The target is a DUF7344 domain-containing protein from Natrinema. Its site is a patch of helices and loops where a few nonpolar side chains and an arginine lie among many acidic residues, and the binder is a nanobody. All structures and binding effects described here are computed predictions, not laboratory measurements.

Target sequence: MVSVGRVLELLAEQRRRYALYCLEDRDDPLSVAELAAAVARMEQTDGEISADRRNRIELSLKHTHLPMVEQTSFVEYDSTASTVRLTDKPPAFEELLTVAETLEEPA

Starting nanobody: QVQLVETGGGLVQPGGSLRLSCTASGFKSSLNIMTWYRQAPGKQRELVAVIYRSGSSTNYTDSVRGRFTISRDNTKNMVYLQMNSLKPEDTAVYYCNVITGDSWGQGTQVTVSS

Predicted starting complex, target first:
């Protein structure tokens, strides 16, 4: 059982929320590079996204955010294959993500 | 496999309006975070608008904010872009996609000129 406090900690960081939203759209594993590209698109709606920015997002996902999310068992992160997918999450967590999406402010 | 078909483009005068439609098929889910992009000649494809799964949350690039409205009808699995107060700089091929998508449809041409 994952505590409410742990769940809220995961959702406190915008990049983690964006990653979770993108994974919720998929039934199949997504490469971390593809996830980084999608997160970059969500973080910056104006202007072009540089390769350096995409790479920094990818590194932060690999080394910080995905390991944290994996600790809750809501995702399966295969660090060898560099892929990630959303597991069968509790309905309450899905509802929380939906509310978080509703509260996201325009960039 | 996902297939995206964009329609509704055309030639309009500055200040005019167009409504673009995106028909999406091949999704296992009818609810995805959807996007509109555009690509002007000689330029990179740029994100124009994002709509979240519920349709209650949206975001826009600054150059179109207040003029364009993204919307969706999840019962029909369709996404729309209402473009008002069109300017010559809005001339581009417009594409829809899912937020995680790396495959593109043919797009629909929007041309704004007098």
């Amino acid at each position: 059982m994952v505590s409410v406090g742990r769940v809220l900690e995961l959702l406190a960081e915008q990049r983690r929320r964006y990653a979770l939203y993108c994974l919720e759209d998929r039934d199949d594993p997504l490469s971390v590079a593809e996830l980084a590209a999608a997160v970059a698109r969500m973080e910056q709606t104006d202007g072009e996204i540089s390769a350096d920015r995409r790479n920094r997002i990818e590194l932060s996902l690999k080394h910080t955010h995905l390991p944290m999310v994996e600790q809750t068992s809501f995702v399966e992160y295969d660090s060898t294959a560099s892929t990630v997918r959303l597991t069968d999450k509790p309905p309450a967590f899905e509802e929380l993500l939906t509310v978080a999406e509703t509260l996201e402010e325009p960039a | 496999q996902v297939q995206l078909v964009e329609t509704g483009g055309g030639l309009v005068q500055p200040g005019g309006s167009l409504r673009l439609s995106c028909t999406a098929s091949g999704f296992k889910s009818s609810l995805n975070i959807m996007t509109w992009y555009r690509q002007a000649p000689g330029k990179q494809r740029e994100l124009v608008a994002v709509i979240y799964r519920s349709g209650s949350s949206t975001n826009y690039t600054d150059s179109v904010r207040g003029r364009f409205t993204i919307s969706r009808d999840n019962t029909k699995n369709m996404v729309y872009l209402q473009m008002n107060s069109l300017k010559p700089e809005d001339t581009a091929v417009y594409y829809c996609n899912v937020i995680t998508g790396d495959s593109w449809g043919q797009g629909t041409q929007v041309t704004v000129s007098s």

Residues are numbered sequentially along each chain, not by an antibody scheme. In the starting model, the binder's I33 in CDR1, Y52 in CDR2, and I99 and T100 in CDR3 together cover target Y21, C22 and M42. Binder R53 forms salt bridges with target E24, D25 and E101, while target R41 is hydrogen-bonded to the binder's framework Y37 and to its backbone at I99. Each candidate is built on and compared with the working design, meaning the best so far.

If we introduce D102A in CDR3, the prediction is much looser binding. Binder D102 sits near the like charge of target E34, so removing it might be expected to relieve repulsion. Yet the alanine variant cannot be placed reliably on the target, a result the contacts do not explain. The starting design stays.

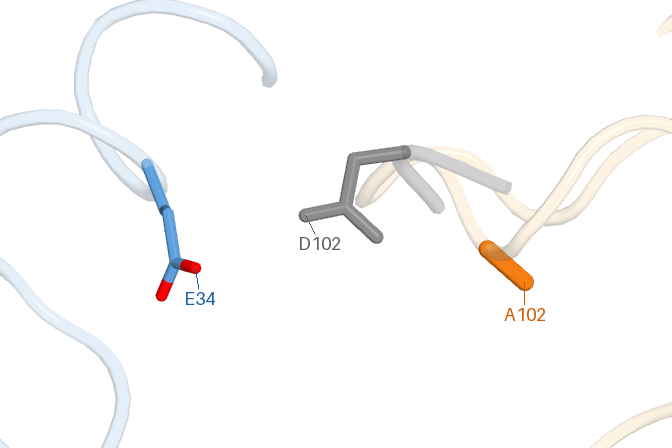
D102A is shown by target E34, with the variant laid onto the earlier pose, the old side chain gray, the new one orange and the target blue. Here and below, any dashes link polar atoms that lie close in one sampled model; a bond that most other predictions lack is treated as absent in the text.

With I33L in CDR1 and R53S in CDR2 applied, predicted binding is greatly reduced. Binder I33 rests against target Y21 and R53 pairs with the acidic cluster, whereas the candidate has no dependable binding geometry. Lost charge pairing is a plausible cause, but it cannot be separated from the change of shape at position 33. Neither substitution is kept.

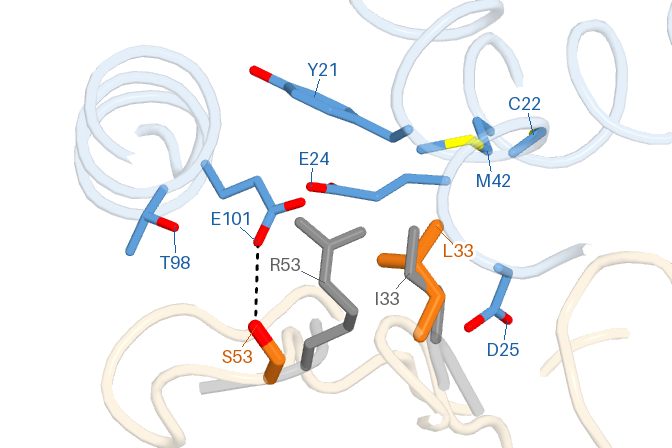
R53S and I33L are shown among target Y21, E24, D25, M42 and E101.

The pair S57G in CDR2 and I99L in CDR3 is expected to be highly detrimental to binding. Glycine lacks the hydroxyl that binder S57 offers to the backbone of target E101, and leucine reshapes a side chain lying against target C22 and M42. The modelled complex is too uncertain to show which matters, and both are set aside.

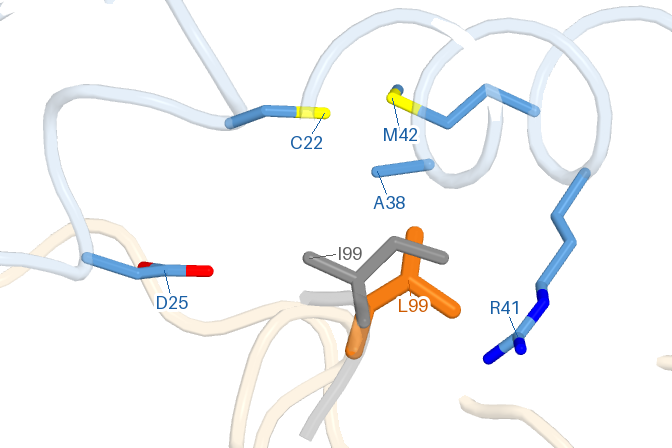
I99L is shown with target C22, A38, R41 and M42.

Against the working design, I99V alone is predicted to leave binding about the same. Valine keeps the backbone hydrogen bond to target R41 and the contact with M42, though not that with C22. Framework contacts rearrange along the target's T45 to G47 stretch without net benefit, so isoleucine stays.

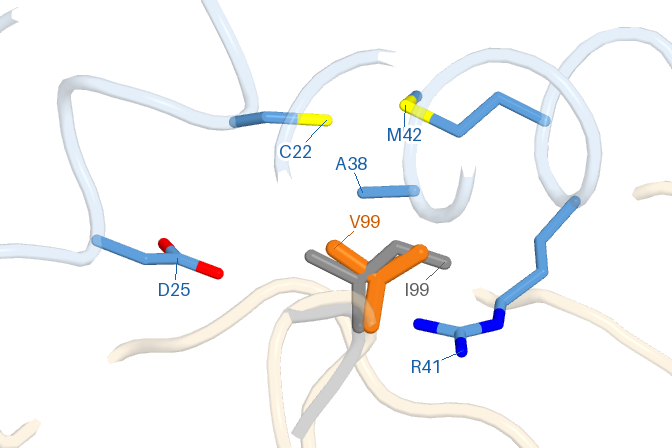
I99V appears beside target C22, A38, R41 and M42.

The computed effect of V50I, in CDR2, is strongly favorable. Valine only grazes target T45, while isoleucine also comes just within reach of R41 and M42; binder Y52 loses its contact with target E104. These light contacts hardly account for so large a gain, although the extra carbon may fill a gap. This candidate becomes the working design.

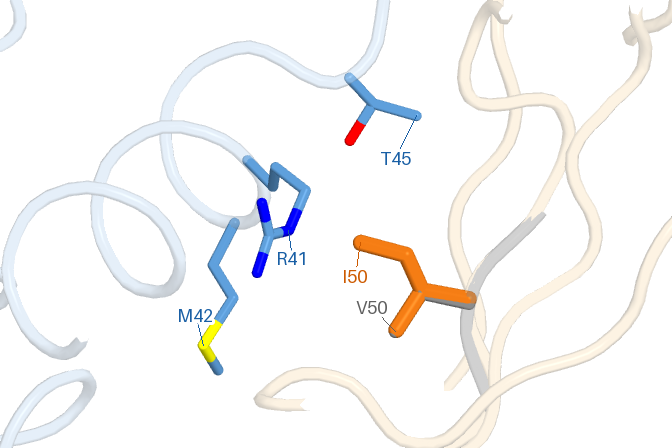
V50I is shown facing target R41, M42 and T45.

In the model, I50T seems to hurt binding badly. The light contacts of binder I50 with target R41, M42 and T45 give way to a complex with no trustworthy arrangement. Threonine is about the size of the earlier valine, which suggests that its polar hydroxyl is unwelcome here. I50 is retained.

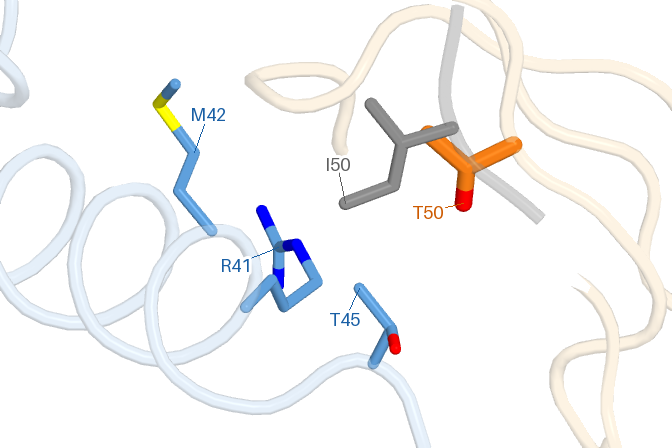
I50T is shown facing target R41, M42 and T45.

Introducing L31F in CDR1 gives looser predicted binding. Both side chains merely brush target D25, so the ring adds little. Elsewhere, binder I33 gains contact with target M42, but binder R53 loses its salt bridge to target E101 and its hydrogen bond to the Y21 backbone. The cost may therefore be indirect, and leucine stays.

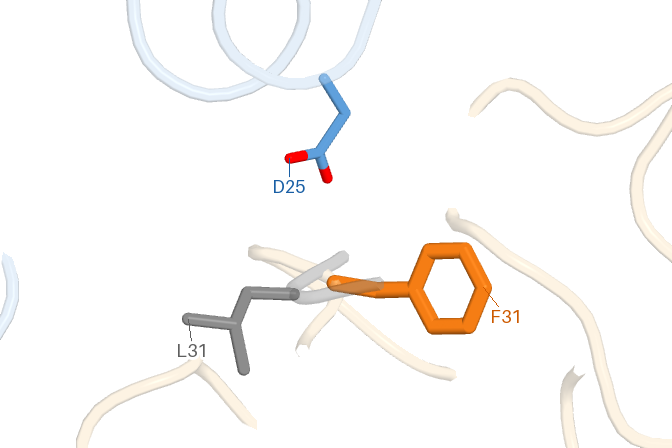
L31F is shown next to target D25.

With I50S and N59S applied in CDR2, binding is expected to fall sharply. Binder N59 had hydrogen-bonded to target T45 and leaned on P106; now both serines only skim T45. The nanobody shifts, bringing its Y52 against target E105 and P106 while its Y37 and L47 let go of target R41. Shortening both side chains may remove support for the original seating, and the pair is dropped.

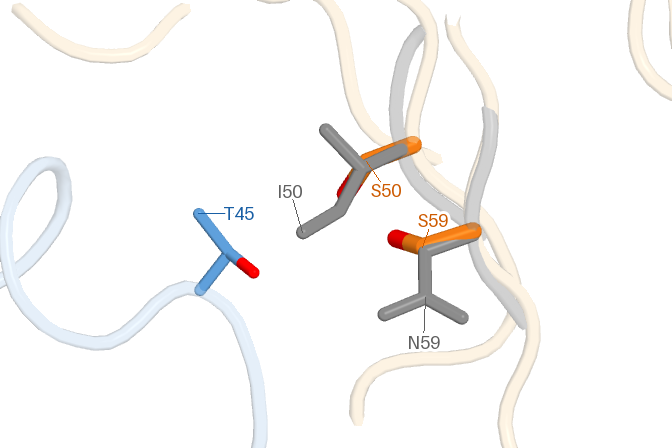
N59S and I50S are shown near target T45, with the old binder laid onto the new pose.

T100R in CDR3 is likely, by computation, to be very detrimental to binding. Binder T100 lies against target C22 and hydrogen-bonds to R26, but the arginine variant finds no reliable placement. Although the site is acidic overall, this corner holds target R26 and R41, which could repel a long, positive side chain. Threonine stays.

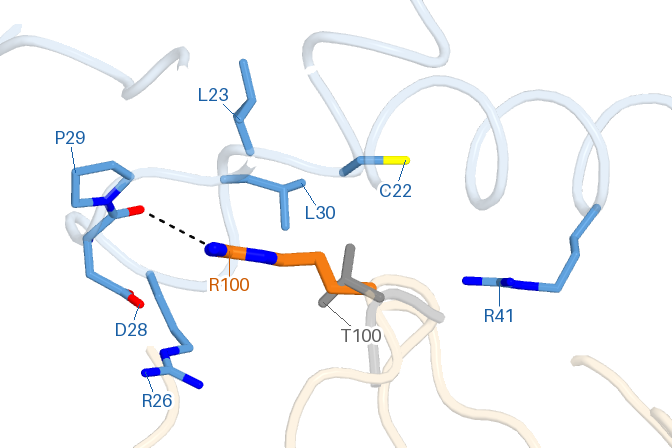
T100R is shown among target C22, R26, L30 and R41.

Against the working design, R53F is predicted to make a poorer binder. Phenylalanine settles against target Y21 and E101, but it cannot reproduce arginine's salt bridges to E24, D25 and E101. The ring's packing appears to repay only part of the lost charge pairing, and R53 is kept.

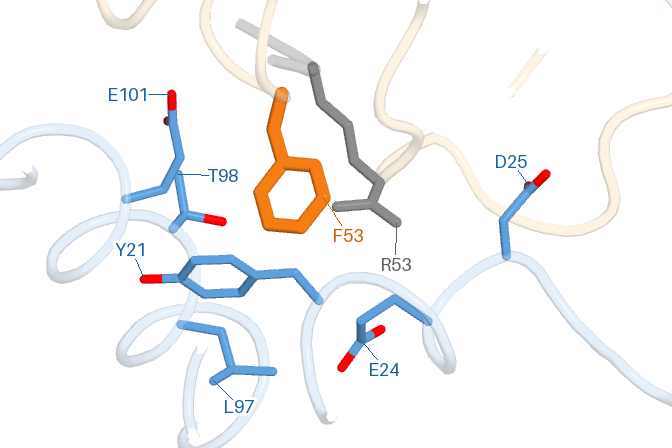
R53F is shown with target Y21, E24, D25 and E101.

For I50G, the modelled effect on binding is strongly unfavorable. Glycine removes the side chain that reached toward target R41, M42 and T45, and no credible complex emerges. Together with the valine and threonine results, this suggests that binder position 50 needs nonpolar bulk, perhaps to support its neighbors as well as to touch the target. Isoleucine remains.

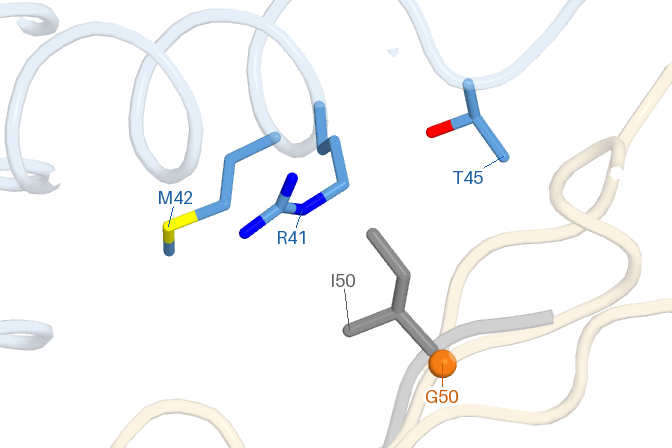
I50G is shown by target R41, M42 and T45, with the variant laid onto the earlier pose.

S56H in CDR2 seems, in the model, to help binding. Serine scarcely reaches target T102, whereas the broader histidine ring rests on it, a plausible source of the gain. In CDR1, binder S30 gains a hydrogen bond to target D25, and binder N32 bonds to the target backbone at Y21 and E24, while binder R53 releases that Y21 backbone. H56 joins I50 in the working design.

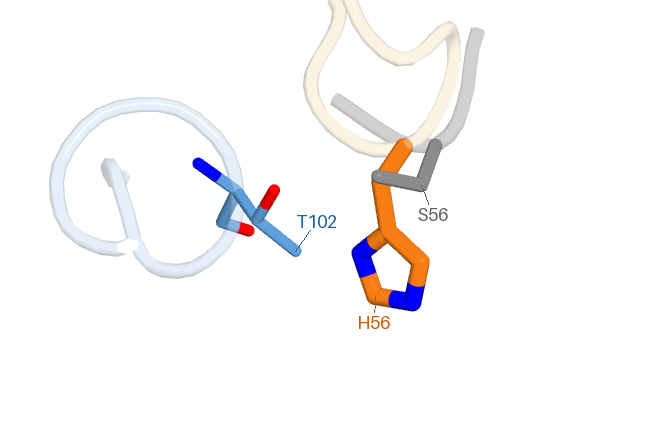
S56H is shown beside target T102.

If we introduce S57H and T100P together, we see much looser binding in the prediction. Binder S57 hydrogen-bonds to the target backbone at E101, T102 and E104, and histidine keeps only the E104 link. Proline preserves packing with target C22 and L30 but loses the hydrogen bond to R26. Either loss could contribute, and new bonds to target R41 do not compensate. Neither is carried forward.

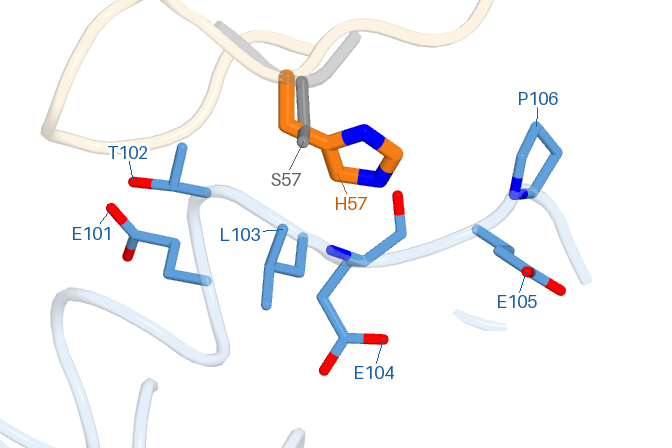
S57H is shown along the target stretch from E101 to P106.

With T100F applied, modelled binding is reduced. The ring adds target A38 to the contacts with C22 and L30 but gives up the hydrogen bond to R26. Across the interface, binder S57 loses its bonds to the target backbone at E101 and T102, hinting that the bulky ring disturbs the wider fit. The working design is unchanged.

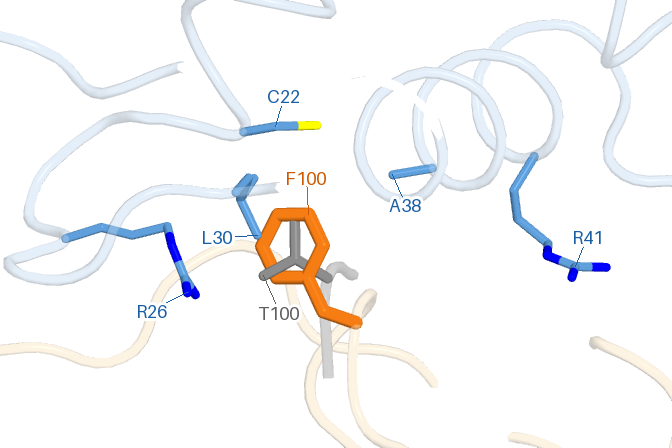
T100F is shown among target C22, R26, L30 and A38.

I99P is expected to be severely detrimental to binding. Proline retains the backbone bond to target R41 and contact with M42, but no longer packs against A38 and R41, and the binder's S30, N32 and N59 lose hydrogen bonds. Since the smaller valine was tolerated earlier, proline's constraint on the loop may matter more than its size. I99 stays.

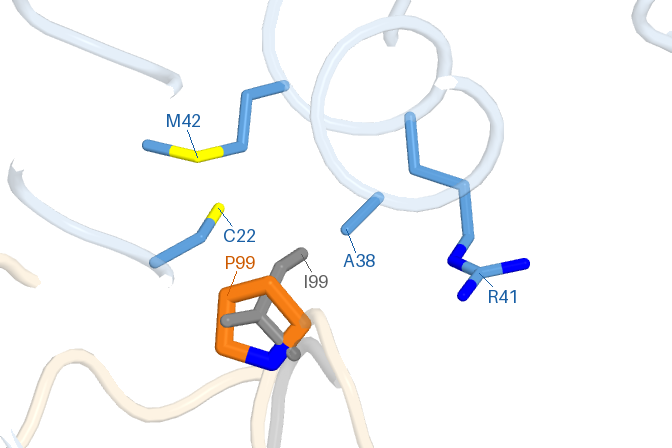
I99P is shown with target C22, A38, R41 and M42.

Against the working design, S29H in CDR1 with Y52F in CDR2 is predicted to make a better binder. Histidine keeps serine's contact with target D25 and adds a hydrogen bond to D27. Phenylalanine keeps tyrosine's contacts with target Y18, Y21, M42, E101 and E104 and adds P106, suggesting that the hydroxyl is dispensable. The gain cannot be assigned to either alone, and both enter the working design.

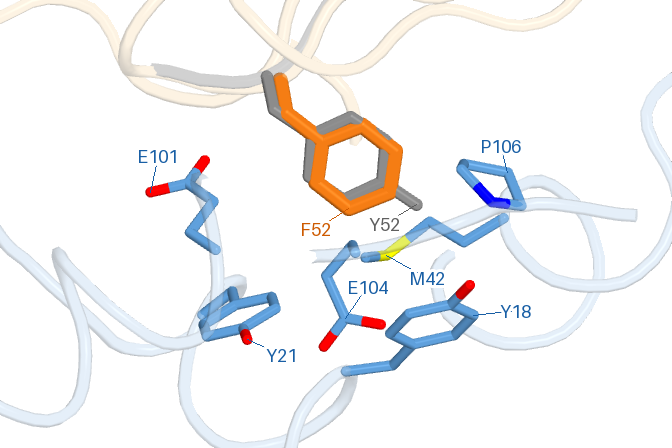
Y52F is shown amid target Y18, Y21, M42, E101, E104 and P106.

The predicted effect of H29S combined with I99V is unfavorable. Serine gives up histidine's contacts with target D25 and D27, and valine loses A38 while holding R41 and M42. Because I99V was neutral earlier, suspicion falls on position 29, though that comparison involved a different working design. H29 and I99 remain.

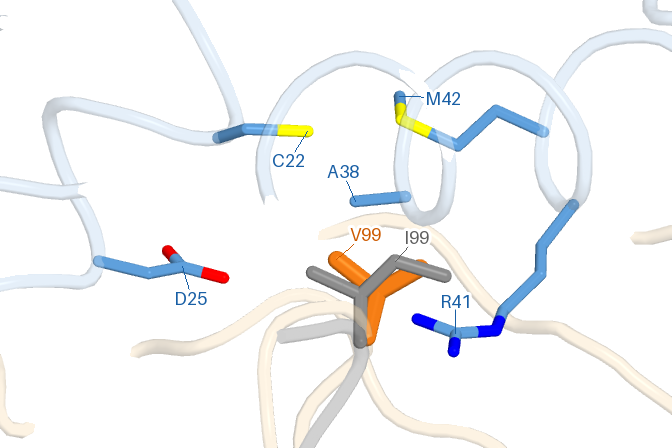
I99V is shown with target C22, D25, A38, R41 and M42.

N32K in CDR1 seems to hurt binding in the model. Asparagine hydrogen-bonds to the target backbone at Y21 and E24. Lysine instead lies against target D25 and bonds to its backbone without forming a salt bridge, while binder H29 and S30 lose contacts with that residue. The short amide apparently fits better than an added charge, and it is kept.

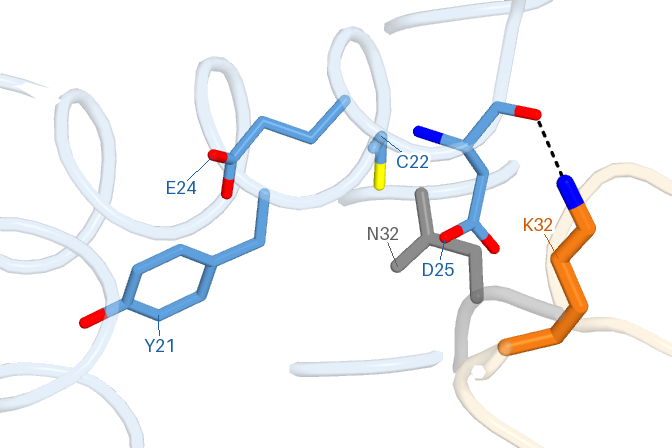
N32K is shown beside target Y21, C22, E24 and D25.

If we introduce T100I, predicted binding holds about steady. In this working design binder T100 simply rests on target C22, and isoleucine extends the contact to L30 and A38. Binder I33 meanwhile loses touch with target Y21, which may offset the gain. Threonine is retained.

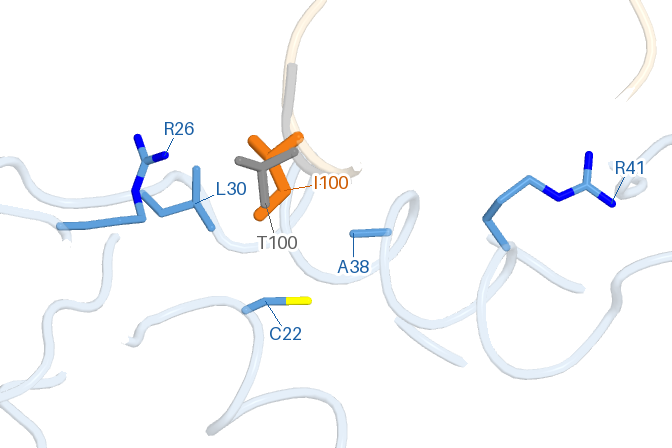
T100I is shown among target C22, R26, L30, A38 and R41.

The best design overall carries S29H, V50I, Y52F and S56H. It is predicted to bind far better than the starting nanobody, and its interface is modelled with confidence.

Final nanobody: QVQLVETGGGLVQPGGSLRLSCTASGFKHSLNIMTWYRQAPGKQRELVAIIFRSGHSTNYTDSVRGRFTISRDNTKNMVYLQMNSLKPEDTAVYYCNVITGDSWGQGTQVTVSS

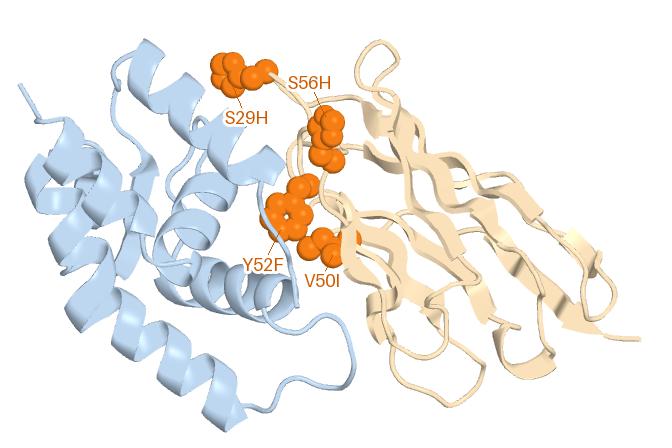
The final complex is shown with the target pale blue, the binder pale orange, and the S29H, V50I, Y52F and S56H side chains as orange spheres.

The predictions favor a binder that covers target Y21 and M42 with a fitted nonpolar center: I33, I50, an aromatic ring at 52, and I99. Isoleucine is the best residue tried at binder position 50, where smaller or polar replacements are costly despite its modest contacts. At binder position 99, isoleucine is preferred and valine can be tolerated, with the backbone joining framework Y37 in holding target R41.

Around that center, the predictions favor well-placed polar side chains. Binder R53 supplies positive charge for target E24 and D25, the binder's short N32 and S57 bond to the target backbone, and binder H56 rests on target T102. Binder H29 reaches target D27, although its benefit is never isolated. Binder position 100 suits a compact, branched threonine or isoleucine against target C22.

On the binder, the predictions argue against proline at 99, arginine or phenylalanine at 100, phenylalanine at 31 or 53, and changes that rely on net charge alone. The site is acidic, yet D102A, T100R and N32K each make the binder more positive and each weaken predicted binding. Positive charge appears to pay where it meets a carboxylate directly, as it does at binder R53.